Client: The target is gamma-glutamylcyclotransferase from Methylococcaceae: MPLNLNRLFVYGSLKRGTDHPMHKRMLRFCSFLEPARMQGYLYQLEGYPGAVQTGDDQWIQGELYRIEQAVGLFDLLDGYEECSKAFKPPHEYTREAIEVITESGQQLRAWVYLYNFSITGRQRIASGCY

The starting nanobody, numbered sequentially along its chain, is: QVQLVETGGGLVQAGGSLRLSCAASGNTSGITAMGWYRQAPGKQRELVAAIFINGLILYADSVQGRFTISRDNAKNAVYLQMNSLTPEDTAVYFCNAKAKYYDGPVYARLYWGQGTQVTVSS

Modelled complex:
């Protein structure tokens, strides 16, 4: 059963300033709030990033969005991240509710697409910025 | 391993049309998405169109309404119908595919074709 959360954290191609068409598509269902960060390691994958959650002093820089239409947003993004029921598990990404810290200093929970496959041999993006 | 072969490129007058084809062979059972990128001289490779197995289709803003991506799952092929071409569409067009495999550790791979030249003359 989905949680009643109204925040989304993105750290890759869904951020503002990319030319990726998914950014415009998702804005039909959500709106930008502010920059934010999550604890974790960011990895370079096959030309796209993946986040692995941690509790240590490593940070991933990203963006926080208010979810306006959750069903439409997750139908779109779960398809794009290939973790809807149309895709055979295990999925490369899983949608999880985690804690993030906003640029304004708020600690809150947000949905995030976390990497779920092995990171063995993958290059870490030490800056935490994709 | 997946091999991708593009065909259908060539020289065309502005306002004309071309249809690109991309056939996938090899271990194709894990393909979850296919698409087209292009690269003009001196520019970065950019997404043109993508189609996912769940039916999601994406287009770059510059081609929306003029280009149509489609697929034939039985042939593991993807097509790009390009209408109303302009000289700004001149580029090498690359097919790509994303595949997931469940053979031991689960992994994902991104495969690229060799590219096919599209040249639009004014």
């Amino acid at each position: 059963m989905p949680l009643n959360l109204n925040r989304l954290f993105v750290y890759g191609s869904l951020k503002r300033g990319t030319d990726h068409p998914m950014h415009k598509r998702m804005l039909r269902f959500c709106s930008f709030l502010e920059p934010a960060r999550m604890q974790g390691y960011l990895y370079q994958l096959e030309g796209y990033p993946g986040a692995v959650q941690t509790g240590d002093d490593q940070w991933i820089q990203g963006e926080l969005y208010r979810i306006e239409q959750a069903v439409g947003l997750f139908d779109l993004l779960d398809g794009y991240e290939e973790c809807s029921k149309a895709f055979k598990p295990p999925h490369e990404y899983t949608r999880e509710a985690i804690e993030v810290i906003t640029e304004s200093g708020q600690q809150l929970r947000a949905w995030v697409y976390l990497y779920n496959f092995s990171i063995t041999g993958r290059q870490r993006i030490a800056s935490g910025c994709y | 391993q997946v091999q991708l072969v593009e065909t259908g490129g060539g020289l065309v007058q502005a306002g004309g049309s071309l249809r690109l084809s991309c056939a996938a062979s090899g271990n194709t059972s894990g393909i979850t998405a296919m698409g087209w990128y292009r690269q003009a001289p001196g520019k970065q490779r950019e997404l043109v169109a993508a189609i996912f197995i769940n039916g999601l289709i994406l287009y770059a803003d510059s081609v929306q309404g003029r280009f149509t991506i489609s697929r034939d799952n039985a042939k593991n092929a993807v097509y790009l119908q390009m209408n109303s071409l302009t000289p700004e569409d001149t580029a090498v067009y690359f097919c790509n595919a994303k595949a997931k495999y469940y053979d031991g550790p689960v992994y994902a791979r991104l495969y690229w074709g060799q590219g096919t030249q599209v040249t639009v003359s004014s």

Consultant: Every structure and binding effect here comes from computation, not experiment.

Client: How does I57E in CDR2 alter the way the binder recognises the target?

Consultant: Predicted recognition is about the same. Either residue hydrogen-bonds to target R25 through its own backbone, so the side chain probably matters little. Binder K100 gains a salt bridge to target E82, but the starting design remains the reference.

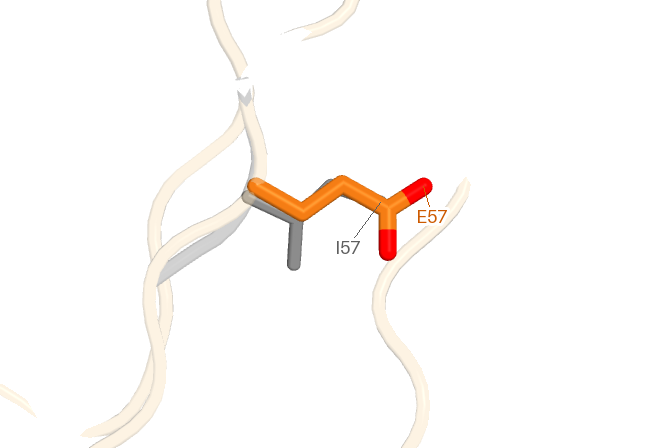
I57E, with no target residue near enough to draw; close-ups show old side chains in gray, new ones in orange and target residues in blue. Throughout, dashed lines are the polar contacts of just the one model drawn; the discussion ignores those that don't recur across predictions.

Client: Does L58H, next door, strengthen the binder's hold?

Consultant: No, predicted binding gets far weaker. The leucine rests against target M22 and Y80, whereas the histidine variant has no reliable docked structure. That greasy patch may suit a polar ring poorly. We keep L58.

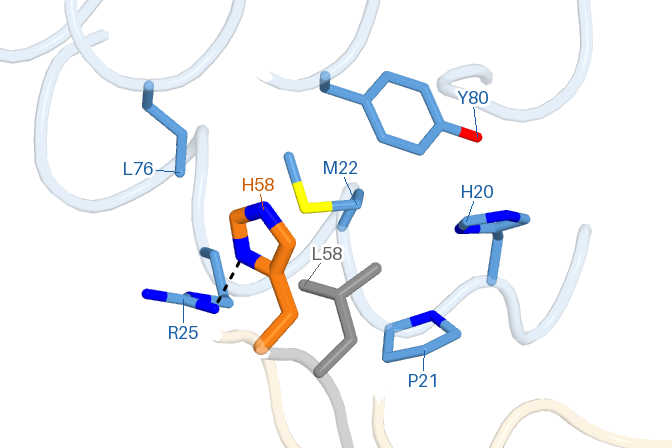
L58H near target P21, M22 and Y80.

Client: If the reference acquires F52R/Y107F, which way would binding move?

Consultant: Sharply downward, the prediction says. F52 in CDR2 lies against target Y80 and E82, while Y107 in CDR3 only grazes target F117. The variant cannot be placed with confidence. Losing the ring at 52 is a plausible cause, but the changes are not separated, and neither is kept.

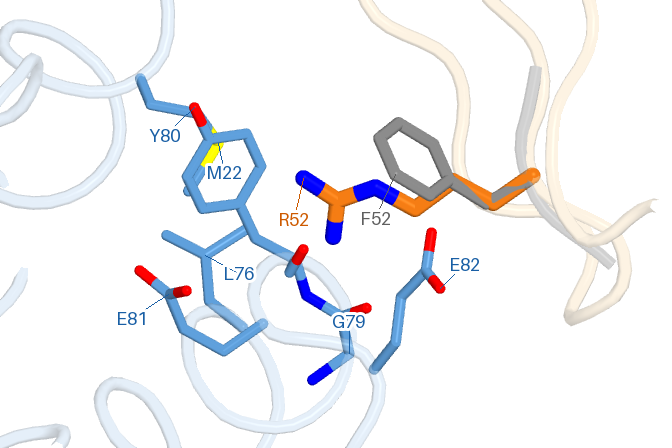
F52R laid onto the earlier design's pose, near target Y80 and E82.

Client: How does V106I in CDR3 affect recognition?

Consultant: Predicted recognition improves. Both side chains contact target P90 and F117, and the larger isoleucine may fill that nonpolar surface better. Nearby, binder K100 leaves F117 for a salt bridge with target E82, and binder Y102 adds contact with target P89. This becomes the reference.

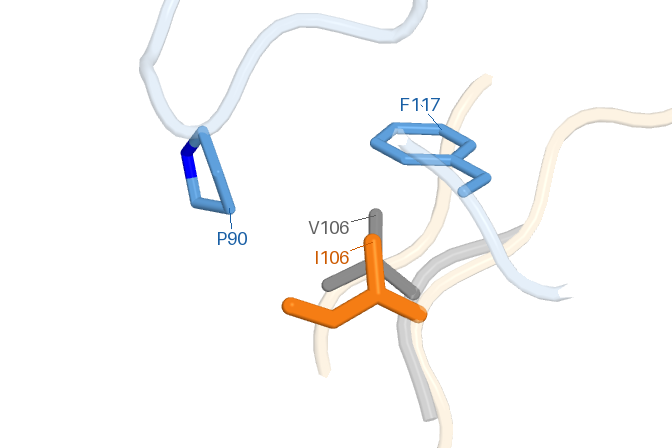
V106I beside target P90 and F117.

Client: Does K100R, also in CDR3, tighten the grip?

Consultant: No, modelled binding is much weaker. The arginine gives up the lysine's salt bridge to target E82 and hydrogen-bonds to the backbone of target K88 and P90. Binder Y102 loses its P89 contact and its hydrogen bond to the P90 backbone. The charge is conserved, so the bulkier tip may be what fits badly. The reference stands.

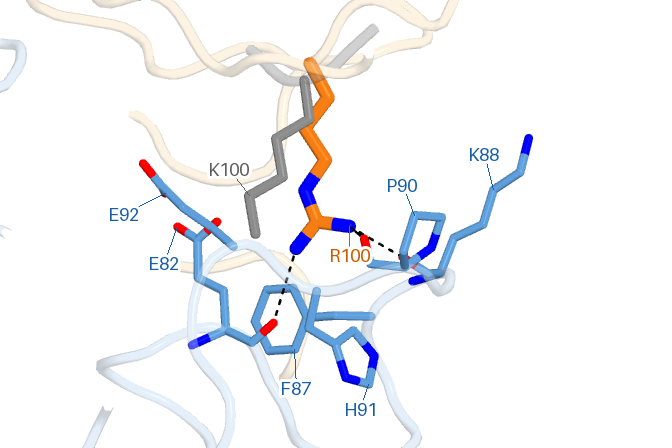
K100R among target E82, K88 and P90.

Client: Suppose the reference takes on L56F/G104P. Where would binding go?

Consultant: Far downward, by prediction. In CDR2, L56 leans on target Y80; phenylalanine instead meets target M22, R25 and L76, and binder I57 loses its backbone bond to R25. Position 104 in CDR3 has no lasting contact either way, though proline could reshape the loop, and binder Y102 loses some of its hold. This step cannot divide the blame, and both changes are dropped.

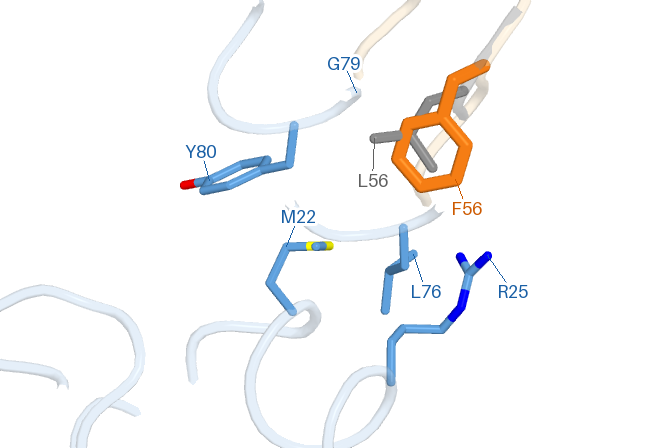
L56F near target M22, R25, L76 and Y80.

Client: What does I53L/K100R do to recognition?

Consultant: Predicted recognition worsens greatly. Position 53 in CDR2 touches target F87 with either side chain, while binder F52 loses contact with target E82. This time R100 keeps the E82 salt bridge and also reaches target K88 and F117, so preserving that bridge does not rescue the variant. K100R is costly alone, which leaves the effect of I53L unclear. Neither is adopted.

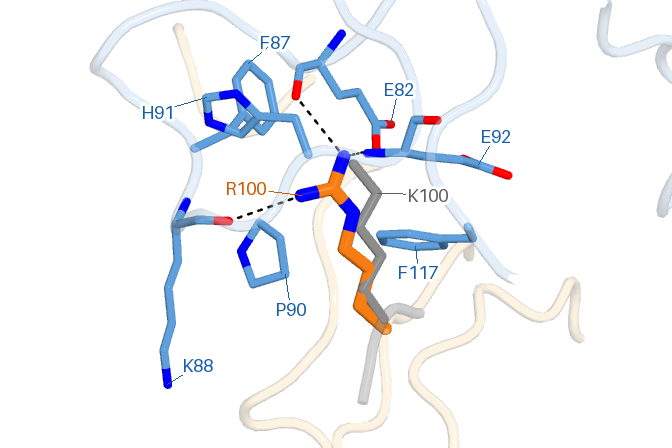
K100R, made together with I53L, near target E82, K88 and F117.

Client: Does L110F in CDR3 strengthen the hold?

Consultant: No, computed binding falls a long way. The leucine sits against target E46 and hydrogen-bonds to it through the binder backbone. Phenylalanine loses both interactions and contacts target Y48, suggesting that the ring cannot occupy the leucine's place. L110 stays.

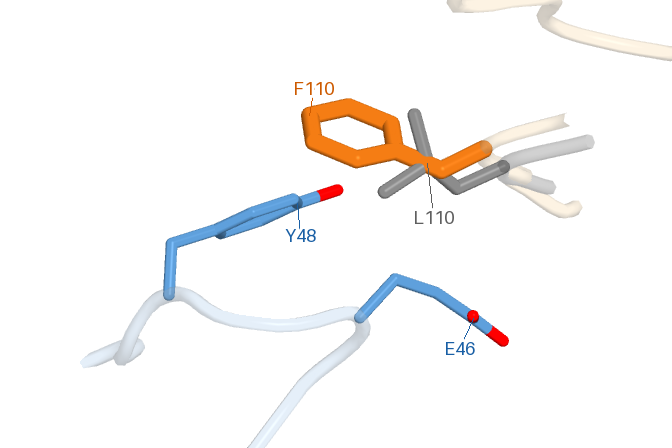
L110F beside target E46 and Y48.

Client: If the reference acquires L56F alone, which way would binding move?

Consultant: Steeply downward in the prediction. Again the ring abandons target Y80, here for M22 and L76, and binder I57 loses its backbone bond to target R25. So L56F is damaging without G104P, probably because its bulk unsettles this stretch of CDR2. We keep the leucine.

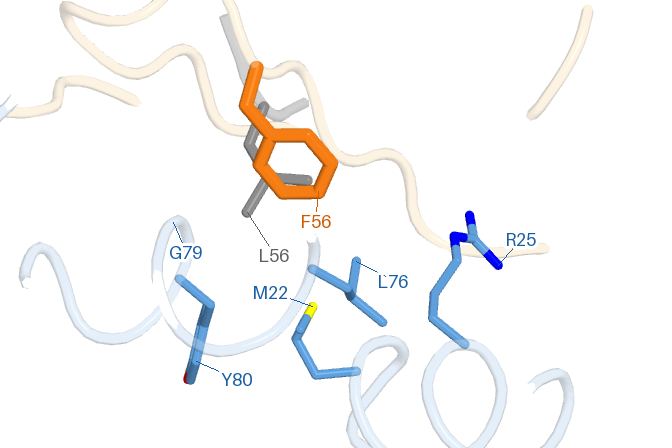
L56F as a single change, near target M22, L76 and Y80.

Client: How does A33R/I106P alter recognition?

Consultant: Predicted recognition improves. In CDR1, A33 hardly reaches target E82, whereas arginine forms a salt bridge with it. Binder K98 lets go of E82, and binder Y102 loses target P89. Proline at 106 retains the contacts with target P90 and F117 and may stiffen CDR3. Either change could account for the gain, and both enter the reference.

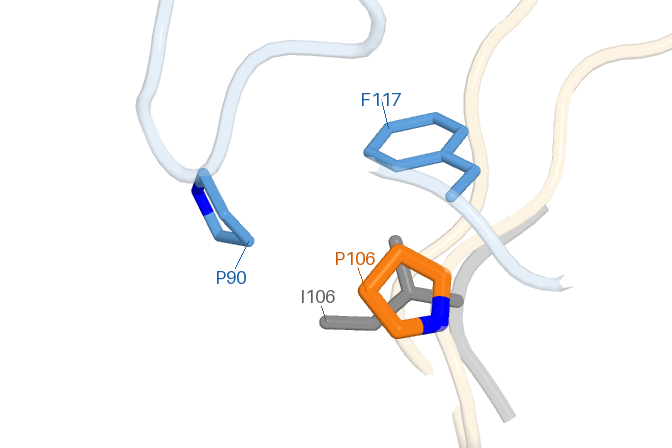
I106P, made together with A33R, against target P90 and F117.

Client: Does K100V strengthen the binder's hold?

Consultant: Yes, it is predicted to strengthen binding. The lysine's salt bridge to target E82 disappears, and valine settles against target F117. Binder K98 leaves target Y48 and recovers its E82 bridge, while binder Y102 regains target P89. With R33 already serving E82, a compact nonpolar residue may suit position 100 better than another long positive one. This is the new reference.

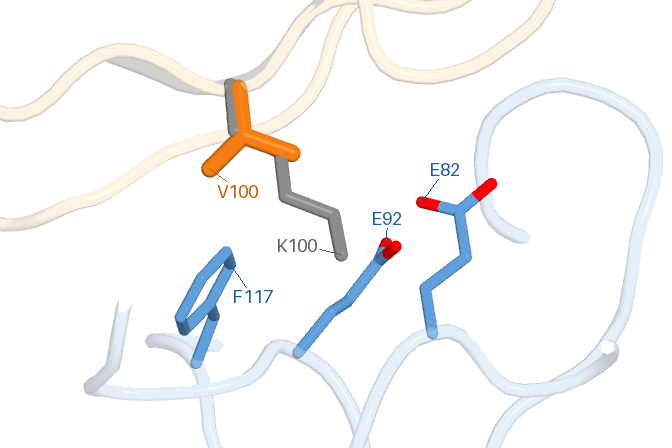
K100V near target E82, E92 and F117.

Client: Were the reference to gain I53Q/L58F, where would binding head?

Consultant: Downward, according to the prediction. Glutamine keeps the contact with target F87 and adds a hydrogen bond to the backbone of target A86. Phenylalanine keeps target M22 and Y80 and also reaches H20 and P21. These richer contacts do not explain the decline, and neither change can be singled out. Both are left behind.

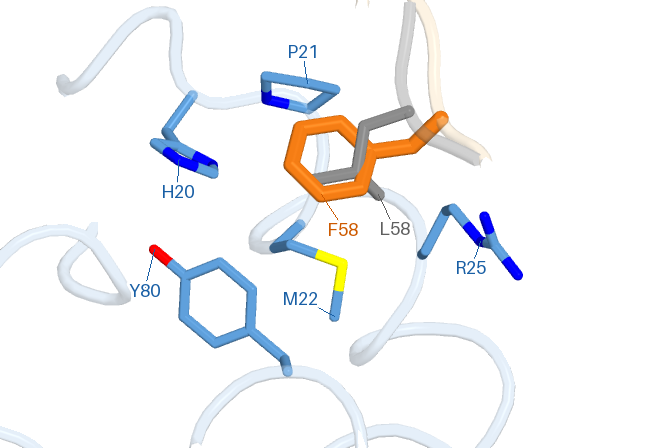
L58F, made together with I53Q, among target H20, P21, M22 and Y80.

Client: How does F52Y affect recognition?

Consultant: Modelled recognition is essentially unchanged. Tyrosine lies against target Y80 and E82 just as phenylalanine does. The ring appears to do the work, with the hydroxyl adding no evident benefit. The reference keeps F52.

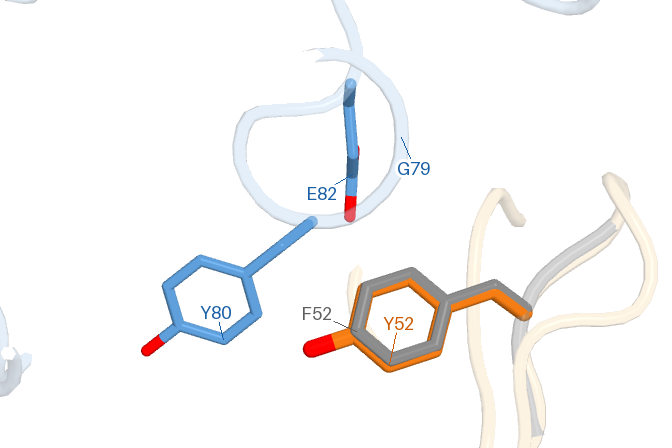
F52Y beside target G79, Y80 and E82.

Client: Does L56V/Y107K give a firmer hold?

Consultant: No, predicted binding is far weaker. The shorter valine loses target Y80 and finds no stable partner, while position 107 only brushes target F117 with either residue. Losing Y80 echoes L56F and is a likely cause, although Y107K could contribute by altering CDR3. Neither is carried forward.

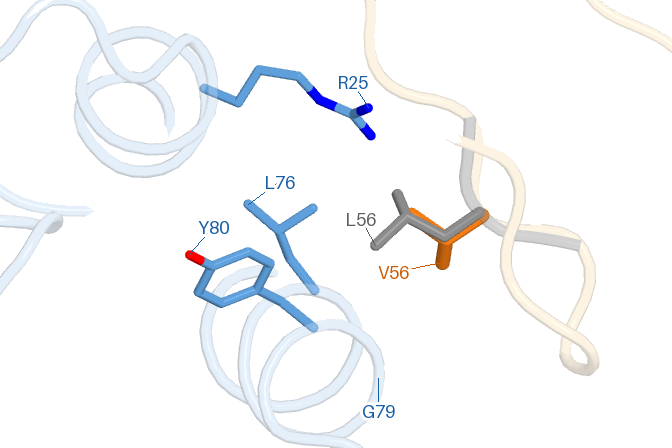
L56V, made together with Y107K, near target L76 and Y80.

Client: If the reference acquires A108N in CDR3, which way would binding move?

Consultant: Downward, the model suggests. Alanine sits at the edge of contact with target E46, Y48, E92, F117 and R122. Asparagine hydrogen-bonds to Y48 and E92, but those bonds may not repay the cost of crowding the space and stripping water from polar groups. A108 stays.

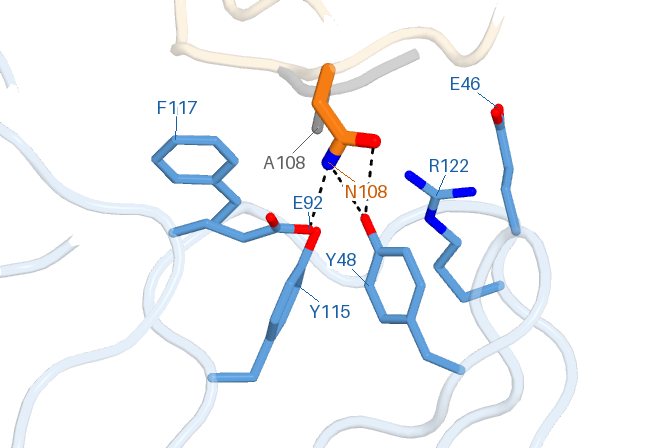
A108N among target Y48, E92 and F117.

Client: How does L58Q/Y102A alter recognition?

Consultant: Predicted recognition worsens sharply. L58 covers target M22 and Y80, while Y102 in CDR3 lies along target K88, P89 and P90 and hydrogen-bonds to the backbone of K88 and P90. With both replaced, no trustworthy bound arrangement emerges. Either loss could be responsible, and the reference stands.

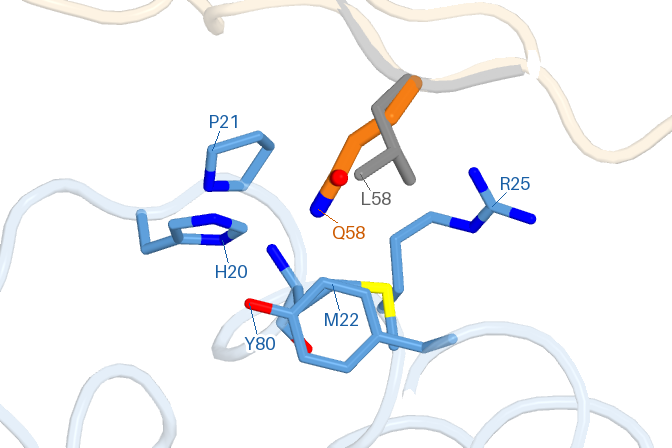
L58Q laid onto the earlier design's pose, near target M22 and Y80.

Client: Which design is best overall?

Consultant: The one carrying A33R/K100V/V106P, with position 106 reached by way of isoleucine. It is predicted to bind far better than the start, and its interface is confidently modelled.

Its sequence is: QVQLVETGGGLVQAGGSLRLSCAASGNTSGITRMGWYRQAPGKQRELVAAIFINGLILYADSVQGRFTISRDNAKNAVYLQMNSLTPEDTAVYFCNAKAVYYDGPPYARLYWGQGTQVTVSS

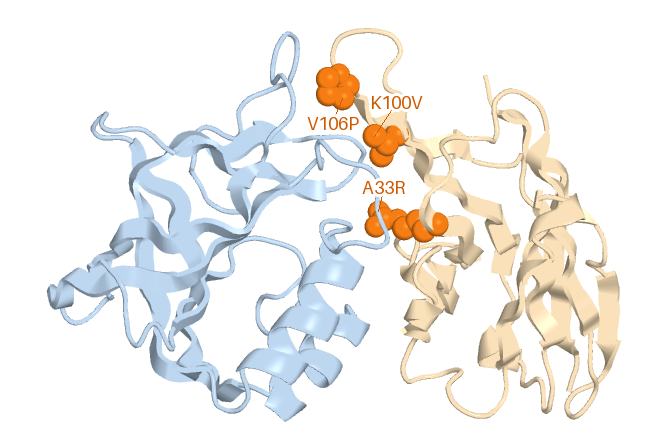
The whole final complex, with the target pale blue, the binder pale orange and side chains that differ from the start as orange spheres.

Client: What does this target want from a binder?

Consultant: The predictions favor nonpolar side chains of the right size around target M22 and Y80: leucine at binder 56 and 58, and phenylalanine or tyrosine at 52. Binder 57 contributes through its backbone and tolerates glutamate.

At the acidic target residues, they favor positive partners: binder R33 and K98 pair with E82, and K98 also with E92. Binder T32 hydrogen-bonds to E82 and joins I53 and N54 against target F87.

Along target K88 to P90 and F117, the favored design uses binder Y102, a compact valine at 100 and proline at 106, where isoleucine also improves on valine. It keeps a small alanine at 108 and leucine at 110, against target E46 and Y48.

The predictions argue against phenylalanine at binder 56 or 110, histidine at 58, arginine at 100 and asparagine at 108. Arginine at 52, valine at 56, glutamine or phenylalanine at 58 and alanine at 102 are suspect too, though each appears only alongside another change. Here the predictions favor a good fit over simply adding bulk or hydrogen bonds.